# Fitting an antibody to a MerR family regulator

A tyrosine sits on a short strand of this target, offering an aromatic ring amid a cluster of arginines. The protein is a MerR family transcriptional regulator from the Terrabacteria group, possibly just one domain of it, and the binder is an antibody Fv.

Target sequence: MREERRDEPLFMISVVARICDMHPQSIRLYERLGLIRPRYISKRRFFSEADIERLRQIRRLTQEMGVNLAGVEIIFSLLDKIDQLQQELEDVKAEHRRATGAFLLPASPDE

Starting antibody: VH: EVQLVESGGGLVQPGGSLRLSCAASGYTIDLYIMNWVRQAPGKGLEWMGWIYGDGDDIIYADSVKGRFTFSLDTSKSTAYLQMNSLRAEDTAVYYCARQEKFGYLGYWGQGTLVTVSS VL: DIQMTQSPSSLSASVGDRVTITCKASQNILLSLAWYQQKPGKAPKALIYSASIRVSGVPYRFSGSGSGTDFTLTISSLQPEDFATYYCQQGSSPPFTFGQGTKVEIK

Numbering runs sequentially along each chain, without an antibody numbering scheme. Initially, the heavy chain covers target Arg32, Arg37 and Tyr40, while its third binding loop, CDR-H3, joins the light chain along the target helix spanning Glu73 to Asp91.

All structures and outcomes here are predictions, with no affinity measurements behind them. Each variant is compared with the template, the best design so far.

## 1. Heavy-chain p.Ile29Glu

Replacing Ile29 with glutamate in CDR-H1 leaves the ranking about the same, so the template stands. Neither side chain holds a contact with the target. Nearby, heavy-chain Tyr32 takes over from heavy-chain Leu31 against target Tyr40, apparently an even trade.

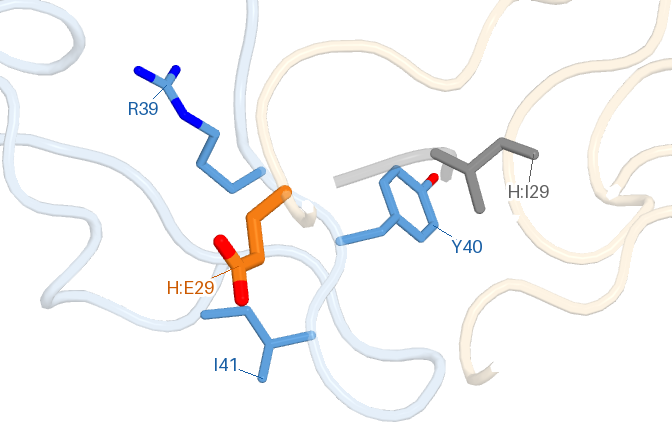
Heavy-chain p.Ile29Glu near target Arg39, Tyr40 and Ile41, with the old binder overlaid on the new pose, the old side chain gray, the new one orange and target residues blue. Only one of the repeated predictions is pictured each time, with dashes for its possible hydrogen bonds; the description keeps to bonds found in a majority of the models.

## 2. Light-chain p.Arg54Gln

With glutamine in place of this CDR-L2 arginine, the variant ranks far worse and is dropped. The arginine forms a salt bridge with target Glu88 and a backbone hydrogen bond to target Gln84. Glutamine removes the charge, but the variant cannot be placed reliably on the target, so the cause remains uncertain.

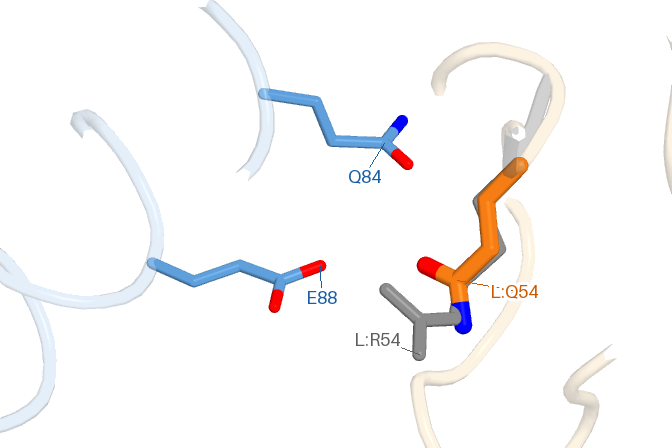
Light-chain p.Arg54Gln beside target Gln84 and Glu88.

## 3. Heavy-chain p.Met34Ile

Predicted affinity hardly moves when Met34 becomes isoleucine, and methionine stays. Neither hydrophobic residue engages the target steadily from this CDR-H1 position.

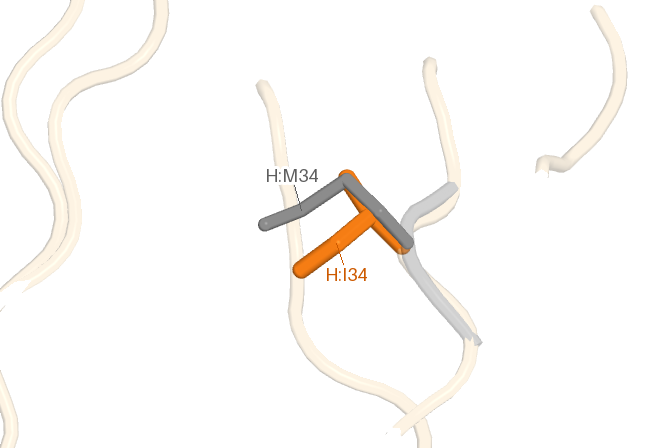
Heavy-chain p.Met34Ile, with no target residue near enough to show.

## 4. Light-chain p.Ser50Asn

Asparagine at this CDR-L2 position brings a large predicted loss and is rejected. The serine only grazes target Ser77, and the variant has no dependable binding geometry. A larger amide may not fit so close to the helix, though that faint contact cannot establish the reason.

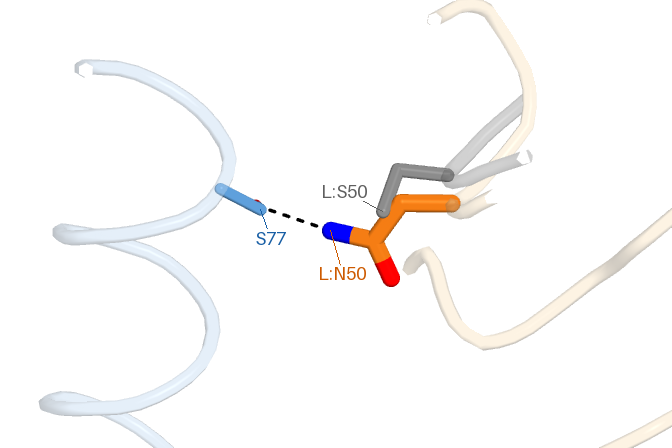
Light-chain p.Ser50Asn next to target Ser77.

## 5. Heavy-chain p.Ile29Glu, p.Leu31Met and p.Gly103Arg

Together, Glu29, Met31 and Arg103 are predicted to stabilize the complex, and all three enter the template.

In CDR-H3, where glycine had no lasting contact, Arg103 forms a salt bridge with target Glu73 and a hydrogen bond to the backbone of target Leu33. Position 29 remains unengaged, and Met31 gives up leucine's packing against target Tyr40. The antibody also shifts, and heavy-chain Lys101 leaves target Gly34. Arginine looks the likeliest contributor, but this combination cannot separate the effects.

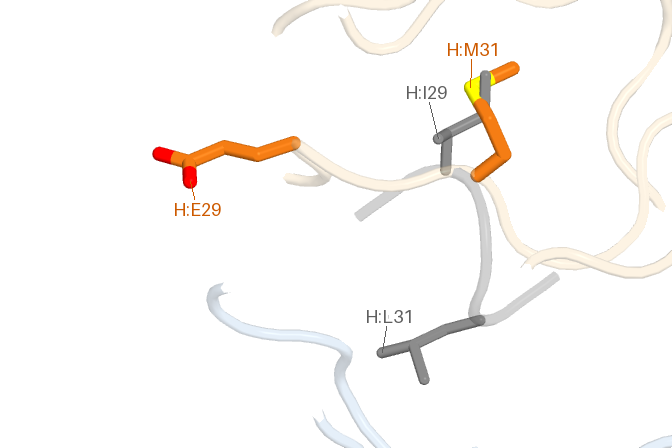
Heavy-chain p.Leu31Met and p.Ile29Glu, with the old binder overlaid on the new pose and no target residue in range.

## 6. Heavy-chain p.Arg103Tyr

Predicted affinity decreases when Arg103 becomes tyrosine, so arginine is retained. The links to target Glu73 and Leu33 vanish, and the ring finds no steady partner. Heavy-chain Ile33 gains packing with target Arg32, while heavy-chain Asp30 loses it with target Tyr40. This suggests that the position needs a positive hydrogen bond donor more than bulk.

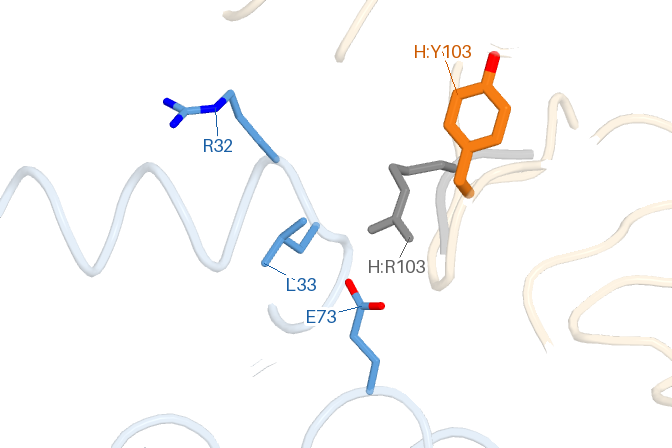
Heavy-chain p.Arg103Tyr with target Arg32, Leu33 and Glu73.

## 7. Heavy-chain p.Phe102Gln

Swapping Phe102 for glutamine is predicted to destabilize the complex, and the template keeps its ring. That CDR-H3 ring lies across target Glu73, Phe76, Ser77 and Asp80, whereas glutamine offers only a hydrogen bond to Asp80. Further hydrogen bonds appear, including light-chain Ser50 to target Ser77, but they seem a poor substitute for broad packing against the helix.

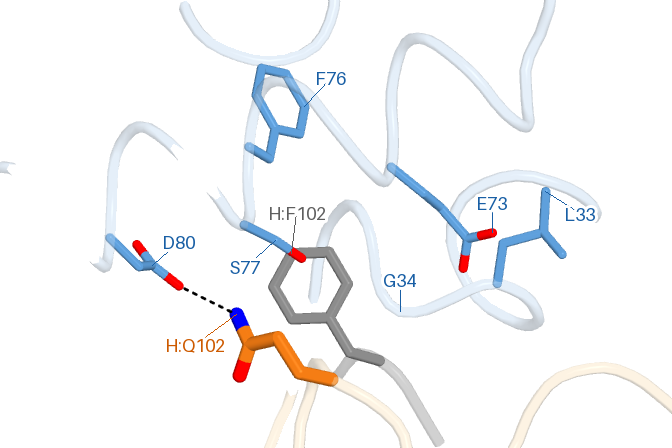
Heavy-chain p.Phe102Gln among target Glu73, Phe76, Ser77 and Asp80.

## 8. Heavy-chain p.Tyr52Phe

Changing Tyr52 to phenylalanine in CDR-H2 yields a predicted gain and a new template. The ring still rests on target Glu31 and Arg32, although the hydroxyl's hydrogen bonds to target Glu31 and Arg45 are gone.

Heavy-chain Asp30 replaces heavy-chain Glu100 as a salt bridge partner of target Arg37. Heavy-chain Tyr32 and Arg103 also gain packing against target Glu31 and Leu33, respectively. Perhaps the hydroxyl's bonds do not repay the cost of shedding water, or its removal lets neighboring loops settle.

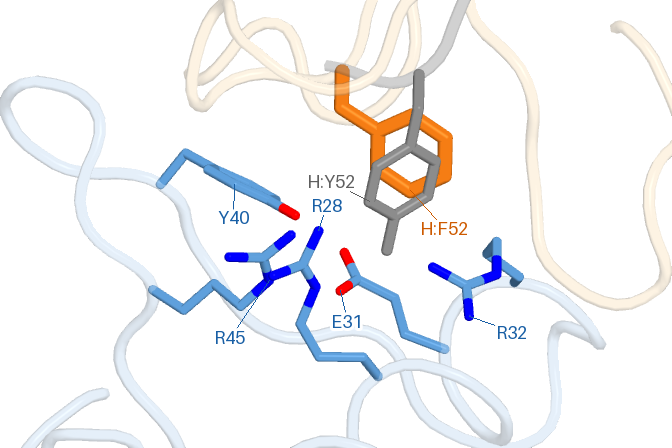
Heavy-chain p.Tyr52Phe near target Glu31, Arg32 and Arg45.

## 9. Heavy-chain p.Phe102Leu and p.Arg103Asn, light-chain p.Ser32Leu

Combining heavy-chain Leu102 and Asn103 with light-chain Leu32 sharply decreases predicted affinity, and none is kept. The replacements remove the ring against the target helix, the arginine spanning target Leu33 and Glu73, and a serine that hydrogen bonds to that same glutamate. Stripping this patch of partners plausibly explains the loss, but no trustworthy pose emerges and no single replacement can be blamed.

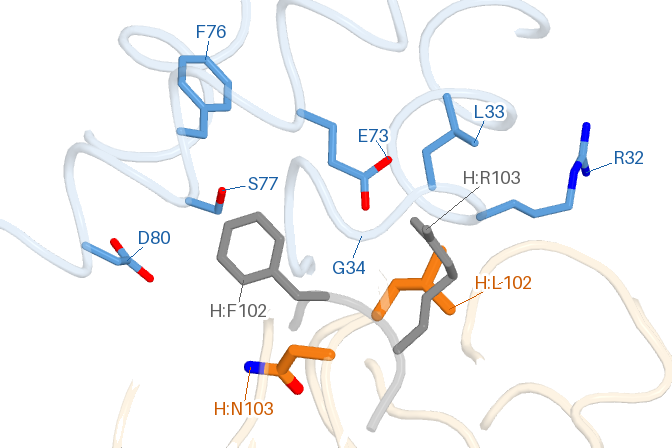
Heavy-chain p.Phe102Leu and p.Arg103Asn, overlaid on the earlier design's pose near target Leu33, Glu73, Phe76 and Ser77.

## 10. Heavy-chain p.Thr28Leu

Leucine in place of Thr28 ranks level with the template and is not adopted. The CDR-H1 threonine merely brushes target Arg39, and leucine makes no persistent contact. Heavy-chain Asp30 loses its salt bridge to that arginine at no evident cost.

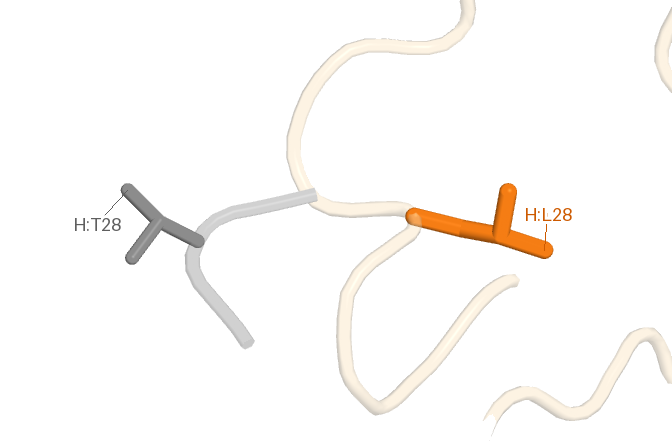
Heavy-chain p.Thr28Leu, with the old binder overlaid on the new pose and no target residue close by.

## 11. Light-chain p.Ile53Pro

Predicted affinity increases with proline replacing Ile53, and this variant becomes the template. Isoleucine touches target Ser77, Asp80 and Lys81. Proline keeps only Lys81, against which light-chain Ser52 now packs too. The contacts alone do not explain the gain, but proline restricts the backbone and may hold CDR-L2 in a suitable shape.

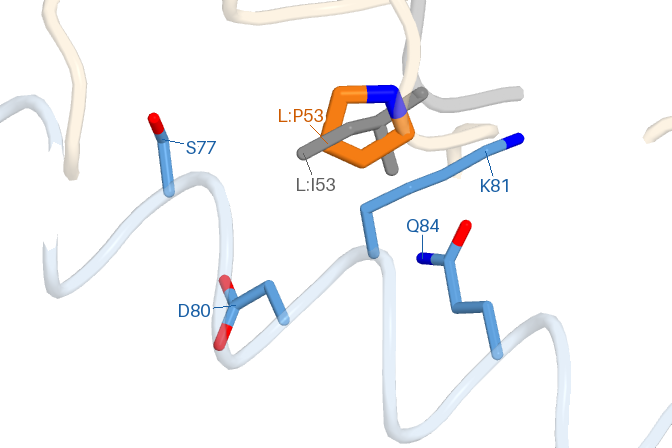
Light-chain p.Ile53Pro beside target Ser77, Asp80, Lys81 and Gln84.

## 12. Heavy-chain p.Tyr32Asp

Turning Tyr32 into aspartate makes little difference to the ranking, so tyrosine remains. It lies against target Glu31, Arg37 and Tyr40 and hydrogen bonds to the backbone of target Ile36. Aspartate instead forms salt bridges with target Arg37 and Arg39.

Heavy-chain Glu100 also pairs with target Arg37, while heavy-chain Asp30 loses its bonds to that arginine and to the target Tyr40 backbone. Charge pairing appears roughly to offset what is surrendered.

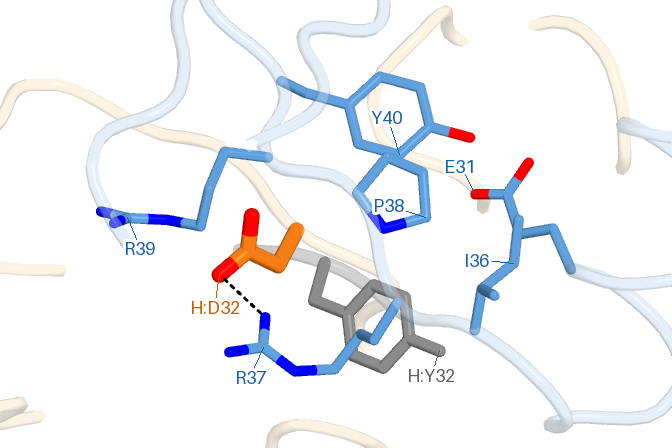
Heavy-chain p.Tyr32Asp with target Glu31, Ile36, Arg37, Arg39 and Tyr40.

## 13. Light-chain p.Arg54Leu

Leucine at light-chain position 54 leaves predicted affinity essentially unchanged, and the template keeps arginine. The backbone hydrogen bond to target Gln84 survives. The salt bridge with target Glu88 disappears, but so does a likely repulsion from target Lys81, and light-chain Pro53 gains packing against target Asp80.

The positive charge is therefore dispensable in this template. The loss in variant 2 may reflect glutamine itself or the earlier template.

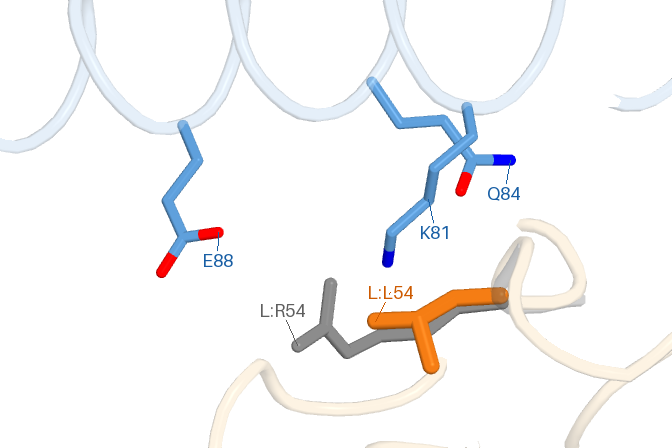
Light-chain p.Arg54Leu near target Lys81, Gln84 and Glu88.

## 14. Heavy-chain p.Tyr32Asp, p.Phe52Leu and p.Arg103Ala

The variant carrying Asp32, Leu52 and Ala103 ranks far worse and is set aside. Aspartate trades tyrosine's packing for a salt bridge with target Arg37. Leucine only skims target Glu31 and Arg32, where phenylalanine packed, and alanine loses the hold on target Leu33 and Glu73. Since Asp32 alone is tolerated, the other two replacements are the likelier causes, though their shares are unknown.

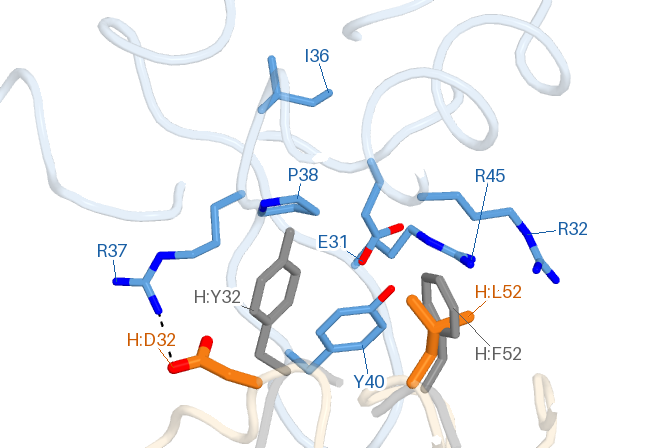
Heavy-chain p.Tyr32Asp and p.Phe52Leu among target Glu31, Arg32, Arg37 and Tyr40.

## 15. Heavy-chain p.Gly53Arg and p.Phe102Leu, light-chain p.Ser52Trp

Heavy-chain Arg53 and Leu102 with light-chain Trp52 are predicted to destabilize the complex greatly, so the template is unchanged.

Where glycine made only glancing contact, Arg53 lies against target Tyr40 and bonds to the target Ser42 backbone, but heavy-chain Asp30 loses its grip on target Arg39 and the Tyr40 backbone. Leu102 keeps the backbone bond to target Gly34 and packing with Ser77, yet no longer reaches target Glu73 or Phe76. Trp52 adds packing against target Leu78 while losing serine's backbone bond to target Lys81. The new contacts apparently fail to cover the losses, and no single cause is isolated.

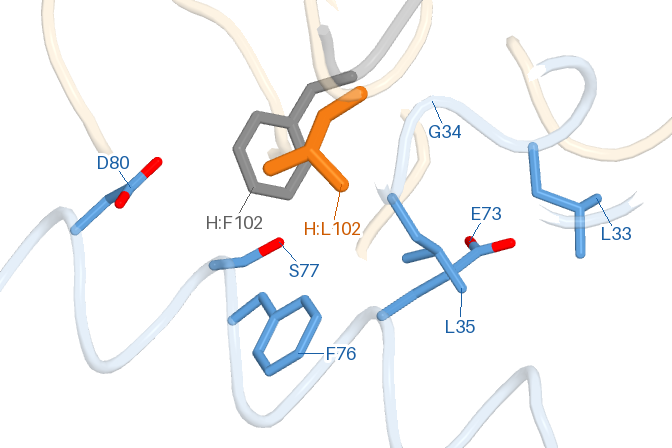
Heavy-chain p.Phe102Leu with target Gly34, Glu73, Phe76 and Ser77.

## 16. Heavy-chain p.Glu29Arg

Reversing the charge from Glu29 to arginine produces neither a predicted gain nor a loss, and glutamate stays. Like the original isoleucine, neither residue engages the target consistently, which probably explains the tolerance.

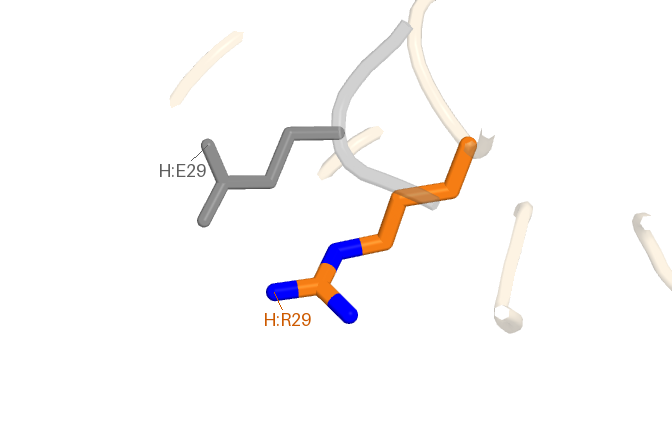
Heavy-chain p.Glu29Arg, with no target residue within drawing distance.

## What this target wants from a binder

The best design is variant 11, which ranks far better than the start and has a confidently predicted interface. It carries heavy-chain p.Ile29Glu, p.Leu31Met, p.Tyr52Phe and p.Gly103Arg, plus light-chain p.Ile53Pro.

Final antibody: VH: EVQLVESGGGLVQPGGSLRLSCAASGYTEDMYIMNWVRQAPGKGLEWMGWIFGDGDDIIYADSVKGRFTFSLDTSKSTAYLQMNSLRAEDTAVYYCARQEKFRYLGYWGQGTLVTVSS VL: DIQMTQSPSSLSASVGDRVTITCKASQNILLSLAWYQQKPGKAPKALIYSASPRVSGVPYRFSGSGSGTDFTLTISSLQPEDFATYYCQQGSSPPFTFGQGTKVEIK

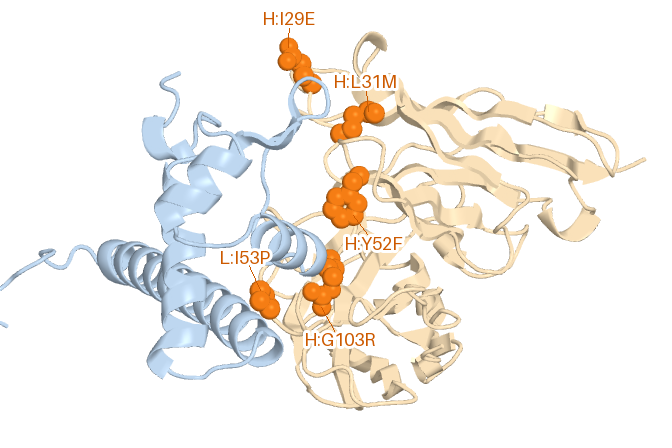
The final complex, with the target pale blue, the binder pale orange and side chains that differ from the start as orange spheres.

In the heavy chain, the predictions favor phenylalanine at 102, lying against target Glu73, Phe76 and Ser77, and arginine at 103, linking target Glu73 to the Leu33 backbone. At heavy-chain 52, they prefer a ring without a hydroxyl. Acidic residues complement the target's arginines: heavy-chain Asp30 pairs with target Arg37 and Arg39, Asp54 with target Arg28 and Arg45, and Asp57 with target Arg32, although no variant tests these directly. Heavy-chain 32 accepts tyrosine or aspartate, and heavy-chain 28, 29 and 34 tolerate the replacements tried.

In the light chain, Leu30 and Leu31 cover target Ile74, while Tyr49 and Tyr60 hydrogen bond to target Asp80 and Asp91. The predictions favor serine at light-chain 50, proline at 53, and arginine or leucine at 54.

They disfavor light-chain Asn50 and Gln54, at least in the starting design, and they argue against giving up the ring or the arginine in CDR-H3, even when new contacts appear elsewhere.